The starting design is a 116-residue nanobody (VHH) that sits across β-strands and adjoining loops of a Rhodoluna lacicola protein of the polyketide cyclase / dehydrase and lipid transport family. All structures and binding outcomes are computed from modelled interfaces, not measured.

Target sequence: MDSPKDWMREYPHHLEDSVILQATPESLFSFLDDHRNLGAHMSGGKSAMLGMGGMTLKLDGQRGKKVGAHIVMTGSAFGFKLFIDEIVSECQVSVRKSWETLRSEIVVIGHYRLGFLLAAEKNGTRVTVQIDYENSATHPILSFLGGKLYAKWCVRQMLSAVTSKFAASE

Starting design: EVQLVESGGGLVQAGGSLRLSCAASGSISSYTIMGWYRQAPGKQRVVVASINDSGYAFYSNSVKGRFTISRDNAKNTVYLQMNSLKPEDTAVYYCWLAADSYSDYWGQGTQVTVSS

Predicted structure:
Amino acid sequence: MDSPKDWMREYPHHLEDSVILQATPESLFSFLDDHRNLGAHMSGGKSAMLGMGGMTLKLDGQRGKKVGAHIVMTGSAFGFKLFIDEIVSECQVSVRKSWETLRSEIVVIGHYRLGFLLAAEKNGTRVTVQIDYENSATHPILSFLGGKLYAKWCVRQMLSAVTSKFAASE
Amino acid sequence: EVQLVESGGGLVQAGGSLRLSCAASGSISSYTIMGWYRQAPGKQRVVVASINDSGYAFYSNSVKGRFTISRDNAKNTVYLQMNSLKPEDTAVYYCWLAADSYSDYWGQGTQVTVSS
């Protein structure tokens, strides 16, 4: 992935993964654009990061749906208070969306940009989830050892959320 | 309920500077985000800059490097220093505060006009 056009920072690390789902870009965007859907899924009791299940989501009146909207998450992990203030930095309806940390107090990674791309293909819609991140400046050893695993988990959780919604019609 | 009062708008020549202020009063939650949006004629209201109560700031790309947002938490006041103003910056500027989930407050707006 080339350098960001509208990103707040340059990030030295990048991970992404994708899935093809039998759904329109519009319906997939509507689900992914509602950060309550992602937050509820990522805070489930099966979180390997222990304590991430206590995260509380606060949205401003833009509801996370426009550039400049804030997505605030608070909680605790490993006895530390976690505070994350993210801002929507790209939003192109039915095509792509991303959000970046303005303030990041996370144990295993520093600032990040998380987002998704939707591409119509002949066999469905490809949903690509991307994270760009830096290591934690305050916990460099933990970040060096576990940051990539955490970043992979974030991407997988977003893909799992959308797959569960659109493949689990049972 | 929160009330927002803006000041500092006006007419200025290109290359000039203006400083906007916005004071918030009323029942303000413990964590707030304050900022500025602007709306040019015929356009949608878009973000200019925002700042959380810890002083971390976001700037839209169109103003980055020229505008500086700051806040005084003791006074519940946000400031926007606008330098190197361009005619494209002409808009009504709205003070904005997010207090609780979905509880945004907006000022009445102040006109900024940048003449070439």

Numbering is sequential along each chain, and residues belong to the binder unless assigned to the target. Tyr31 (CDR1) and Asn52 (CDR2) hydrogen-bond to target Asp85, while Ile33, Ser50 and Trp96 surround target His70. CDR2 also covers target Ile87, Leu102 and Arg103, and CDR3 runs along target residues 58–63. This is the first working design, and each variant is compared with the working design from which it is made.

The first design, p.Asn52Ser, shortens a hydrogen-bond partner of target Asp85. Under this mutation, predicted binding is worse. The variant cannot be placed reliably on the target; serine may be too short to reach the carboxylate.

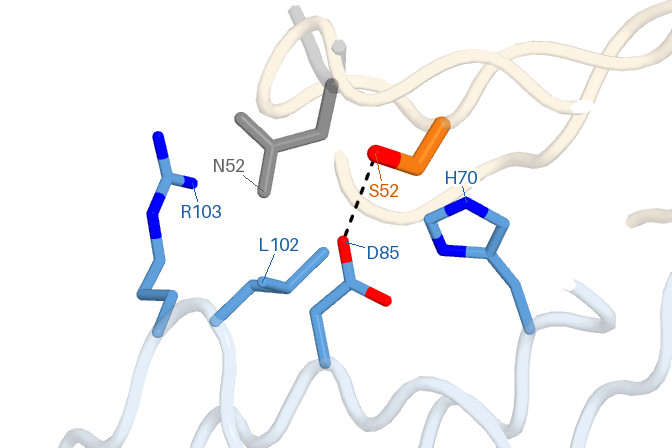
The p.Asn52Ser site, with the old side chain gray, the new one orange, and target His70, Asp85, Leu102 and Arg103 blue. These views use one predicted model apiece and draw its polar contacts as dashes; a bond that most other predictions lack is treated as absent in the text.

In p.Asn52Asp, the same amide facing target Asp85 becomes an acid. The model suggests that this leaves affinity lower than before. No dependable pose emerges, but replacing a hydrogen-bond donor with a negative charge plausibly repels target Asp85.

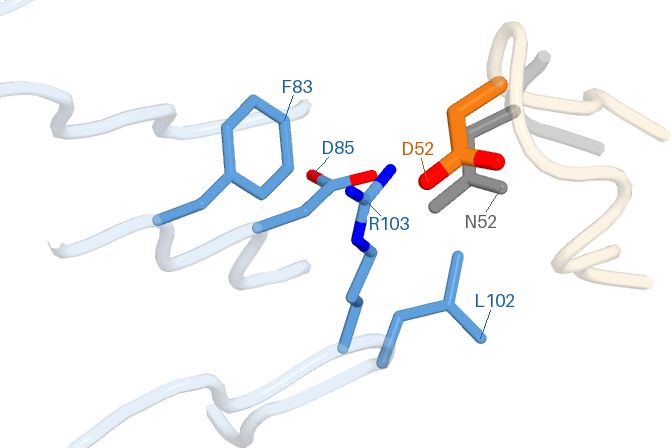
The p.Asn52Asp site with target Phe83, Asp85, Leu102 and Arg103.

The mutation p.Asp100Pro alters a CDR3 residue that only grazes target Lys58 and Leu59. Predicted affinity is compromised. The binding geometry is uncertain and the old contacts explain little, although proline may restrict the loop's shape.

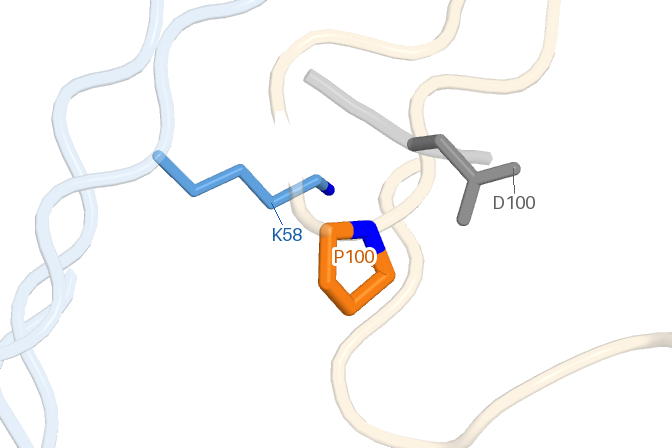
The p.Asp100Pro site with target Lys58.

In p.Tyr31His, the replaced ring rests on target Val72 and Phe83 and hydrogen-bonds to target Asp85. The substitution is predicted to reduce affinity. Its contacts cannot be assigned with confidence, but the smaller histidine probably cannot provide both the packing and the bond.

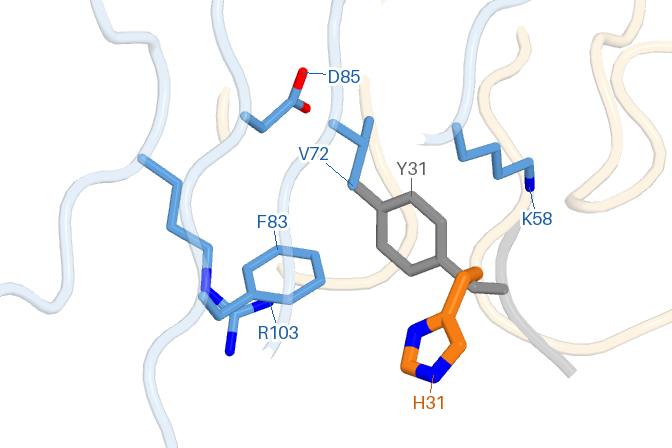
The p.Tyr31His variant laid onto the earlier design's pose, with target Lys58, Val72, Phe83, Asp85 and Arg103.

The mutation p.Ser101Tyr enlarges a CDR3 residue that hydrogen-bonds to the backbone of target Leu59. Introduced into this binder, it is a setback for predicted binding. The model settles on no clear arrangement, perhaps because a bulky ring fits poorly so near the target backbone.

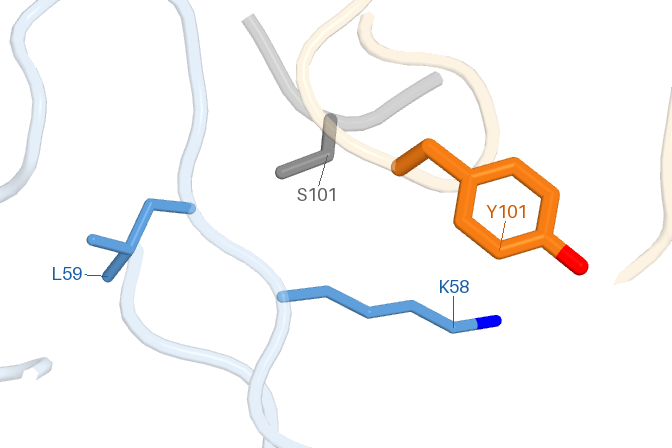
The p.Ser101Tyr site with target Lys58 and Leu59.

In p.Phe58Trp, a CDR2 ring lying against target Ile87 and Leu102 becomes an indole. All told, the variant is predicted to bind more strongly, and it becomes the working design. Trp58 keeps both contacts, adds target Val67, Ser89 and Glu100, and hydrogen-bonds to that glutamate. Elsewhere, Tyr37 gains a hydrogen bond to target Gln62 and Ser101 loses its own. The broader ring probably covers this partly hydrophobic patch more fully.

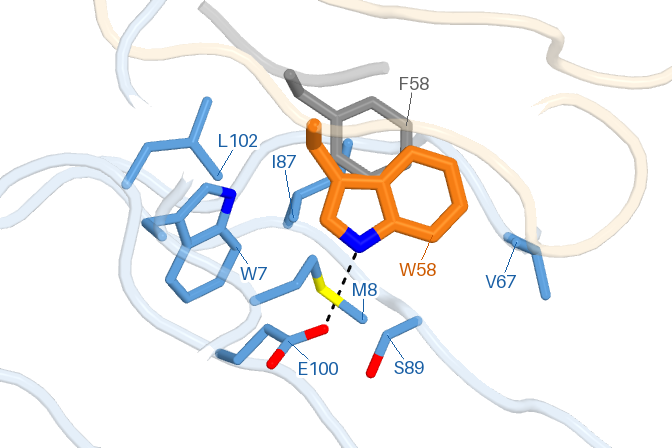
The p.Phe58Trp site with target Trp7, Met8, Val67, Ile87, Ser89, Glu100 and Leu102.

The mutation p.Tyr56Asp removes a CDR2 ring that leans on target Leu102 and Arg103. Under this change, predicted binding is better, and Asp56 is carried forward. It touches only target Leu102. Tyr31 gains a backbone hydrogen bond to target Lys58, Trp58 trades target Ser89 for Gly68, and framework Val47 loses its packing. An acid may suit the positive charge of target Arg103 nearby, although no salt bridge appears.

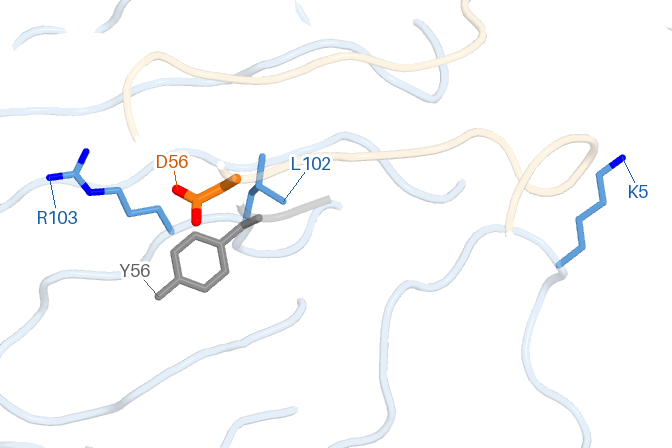
The p.Tyr56Asp site with target Lys5, Leu102 and Arg103.

In p.Asp104Asn, a CDR3 residue hydrogen-bonded to the backbone of target Gly61 loses its charge. The model suggests lower affinity than before. Asn104 touches that glycine without the bond, so the carboxylate may be the better acceptor here, despite the neighboring target Asp60.

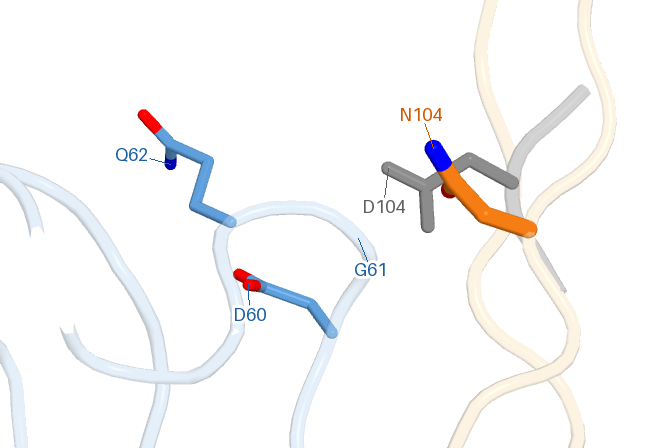
The p.Asp104Asn site with target Asp60, Gly61 and Gln62.

The mutation p.Asp56Glu lengthens the acid touching target Leu102. Predicted affinity is essentially unaltered, and the working design keeps Asp56. Glu56 also reaches target Arg103, as tyrosine did, which suggests that charge matters more here than the extra packing.

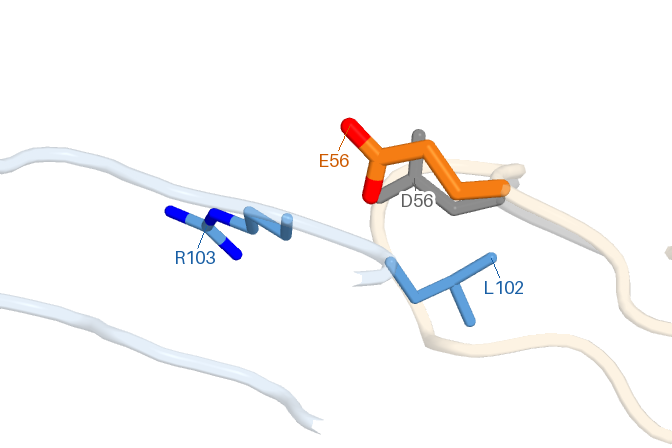
The p.Asp56Glu site with target Leu102 and Arg103.

The design p.Asp56Tyr + p.Tyr102Gly restores the ring beside target Leu102 and removes one that contacts target Leu59 and Arg63, at a position whose backbone pairs with that leucine. Together, the substitutions reduce predicted affinity. Tyr56 regains target Arg103 and Val47 packs again, while Gly102 pairs with the backbone of target Gly61 instead. Reversing a favorable mutation could suffice to explain the decline, so the effect of Gly102 is unresolved.

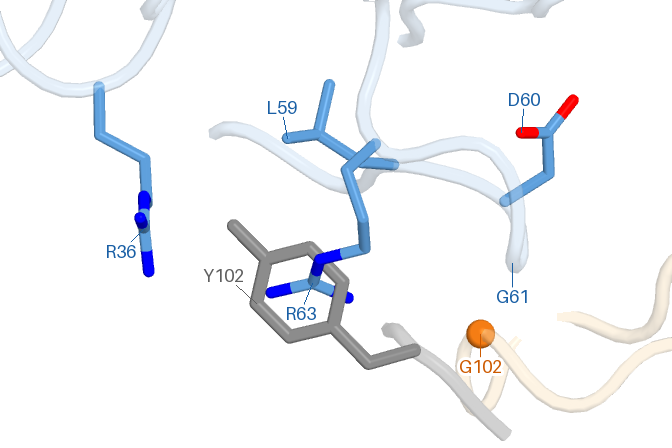
The p.Tyr102Gly site with target Arg36, Leu59, Asp60, Gly61 and Arg63.

In p.Asp56Tyr + p.Ser101Asp, the same reversion accompanies replacement of Ser101, whose intermittent bond to target Leu59 is present in this comparison. Introduced together, they are a setback for modelled binding. Tyr56 again meets target Leu102 and Arg103, Asp101 finds no lasting partner, and Tyr31 and Ala99 lose backbone bonds to target Lys58. The reversion again obscures the second mutation's contribution.

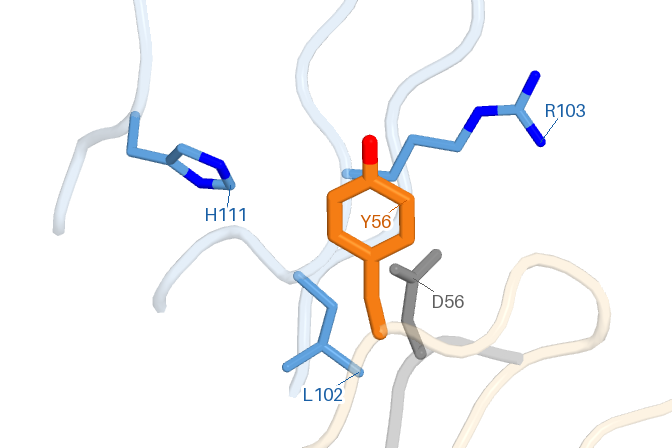
The p.Asp56Tyr site with target Leu102, Arg103 and His111.

The design p.Ser54Gly + p.Ala99Gly trims Ser54, which touches and hydrogen-bonds to target Arg103, and Ala99, whose backbone bonds to target Lys58. All told, it is predicted to bind more strongly, and both glycines enter the working design. Gly54 makes no persistent contact, Gly99 only brushes target Leu59, and Tyr31 loses its backbone bond to target Lys58. These contacts do not explain the gain; either glycine might let its loop settle more comfortably.

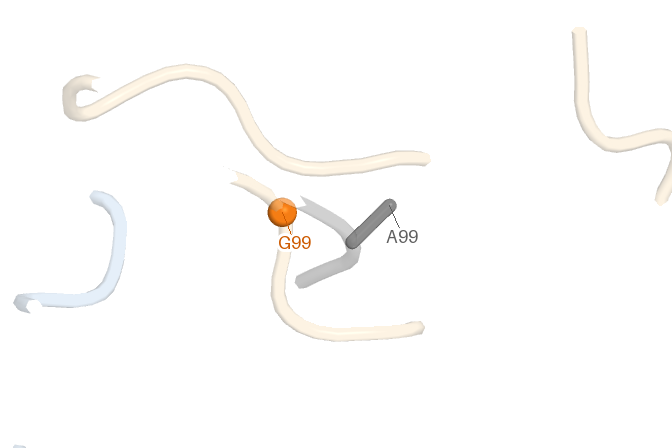
The p.Ala99Gly site, with no target residue close enough to be drawn.

The mutation p.Ser101Glu replaces a serine that now has no stable target contact. Under this change, computed binding is better, and Glu101 is retained. It forms a salt bridge with target Arg36, and its backbone bonds to target Leu59 and Arg63. Asp100 and Lys64 gain bonds to the backbones of target Gly61 and Asp6, respectively, while Tyr102 loses packing on target Arg36 and Leu59. Glutamate plausibly combines the charge and reach for this basic site in a way that serine, tyrosine and aspartate do not.

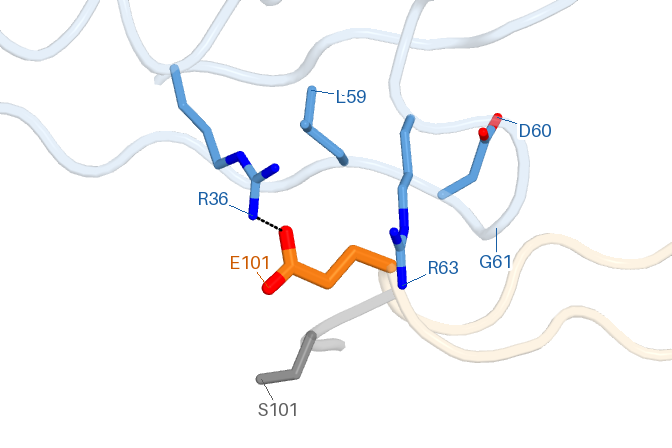
The p.Ser101Glu site with target Arg36, Leu59, Asp60, Gly61 and Arg63.

On this background, p.Asn52Asp again replaces the amide bonded to target Asp85. The model suggests that it leaves affinity lower. Asp52 and Asp53 both form salt bridges with target Arg103, but Asp52 now sits beside target Asp85 without the hydrogen bond. That loss and the like-charge repulsion probably outweigh the new pairings.

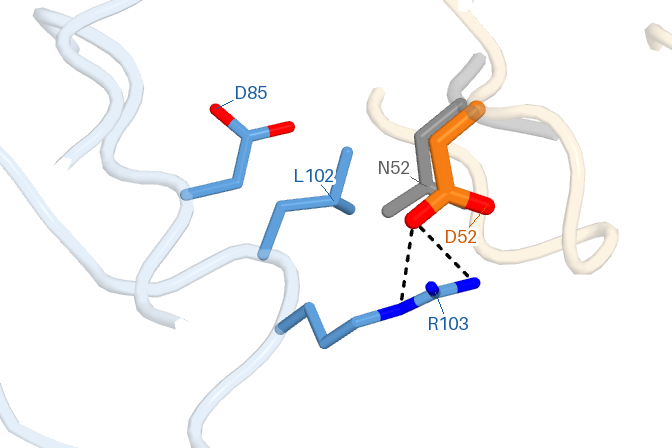
The p.Asn52Asp site with target Asp85, Leu102 and Arg103.

The mutation p.Asp100Phe changes a residue whose backbone now pairs with target Gly61. Predicted affinity is compromised. Phe100 lies against target Lys58, Leu59, Asp60 and Val72, and Tyr102 gains packing, but the backbone pairing disappears and Glu101 releases target Arg36 and Arg63. Like proline, the ring may disturb a loop shape that aspartate supports.

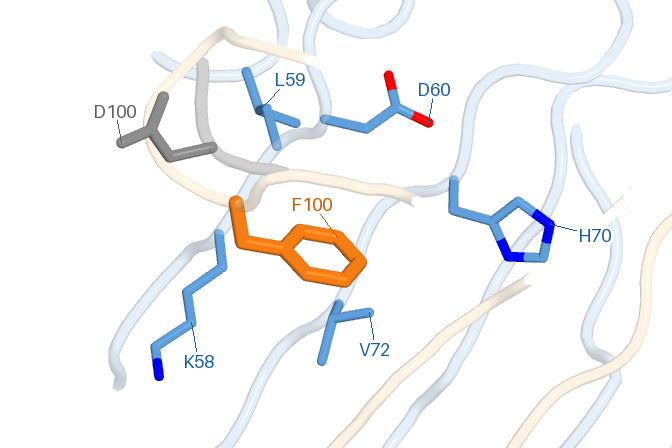
The p.Asp100Phe site with target Lys58, Leu59, Asp60, His70 and Val72.

In p.Ile33Val, a CDR1 side chain resting on target His70 loses one carbon. The substitution reduces modelled affinity. Val33 still touches the histidine, but Trp58 and Asp104 lose packing on target Ser89 and Asp60, respectively. The smaller residue may subtly change how the binder seats.

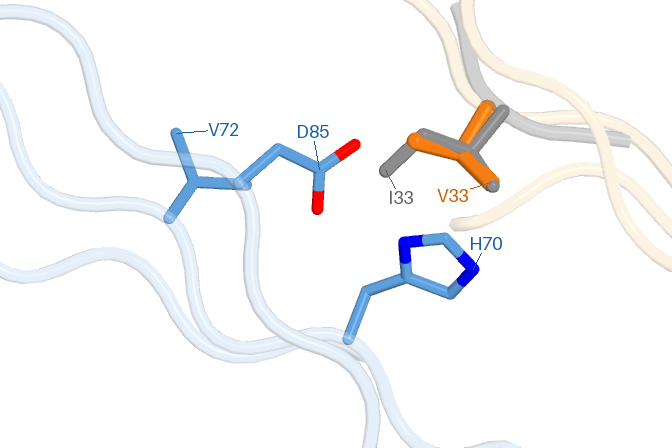
The p.Ile33Val site with target His70, Val72 and Asp85.

The design p.Ile33Leu + p.Tyr102Phe reshapes the same contact with target His70 and removes the hydroxyl from a ring that now only skims target Arg63. Introduced into this binder, the pair is a setback for predicted binding. Leu33 keeps the histidine contact, Phe102 has no consistent partner, and Lys64 and Glu101 lose bonds to target Asp6 and Arg63, respectively. Altered branching, the missing hydroxyl or both could be responsible.

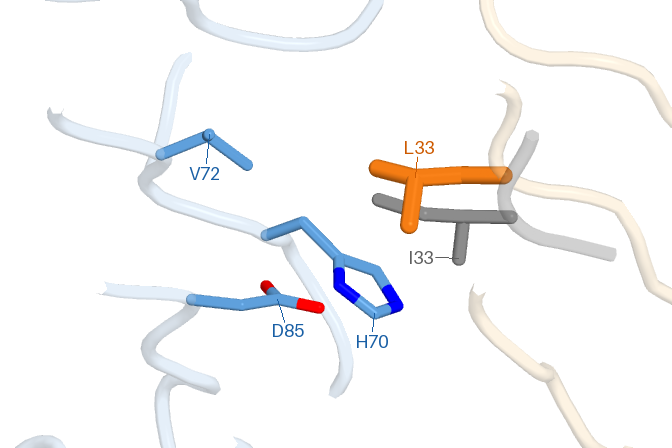
The p.Ile33Leu site with target His70, Val72 and Asp85.

The best design overall is p.Ser54Gly + p.Tyr56Asp + p.Phe58Trp + p.Ala99Gly + p.Ser101Glu. Its interface is modelled with confidence, and its predicted binding is far better than that of the starting design.

Final design: EVQLVESGGGLVQAGGSLRLSCAASGSISSYTIMGWYRQAPGKQRVVVASINDGGDAWYSNSVKGRFTISRDNAKNTVYLQMNSLKPEDTAVYYCWLAGDEYSDYWGQGTQVTVSS

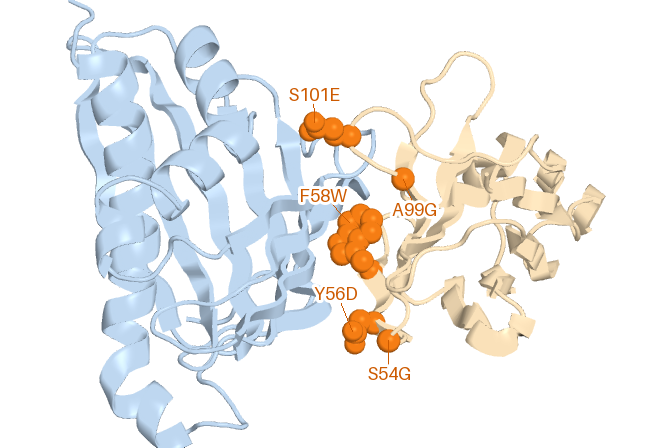
The whole final complex, with the target pale blue, the binder pale orange and side chains that differ from the start as orange spheres.

The predictions favor a binder that offers target Asp85 neutral hydrogen-bond donors, Tyr31 and Asn52, and keeps Ile33 against target His70 alongside the untested Ser50 and Trp96. They favor a broad aromatic at position 58 over target Val67, Ile87 and Leu102, and acids near the target's arginines: aspartate or glutamate at 56 near Arg103, and glutamate at 101 reaching Arg36. Asp100 and Asp104 are preferred where CDR3 bonds to the backbone of target Gly61, and glycines at 54 and 99 are favored as a pair. The predictions argue against an acid at 52, smaller residues at 31, 33 or 52, proline or phenylalanine at 100, and tyrosine at 101. Added packing or salt bridges appear to be a poor trade when they displace the polar contacts with target Asp85 and Arg36.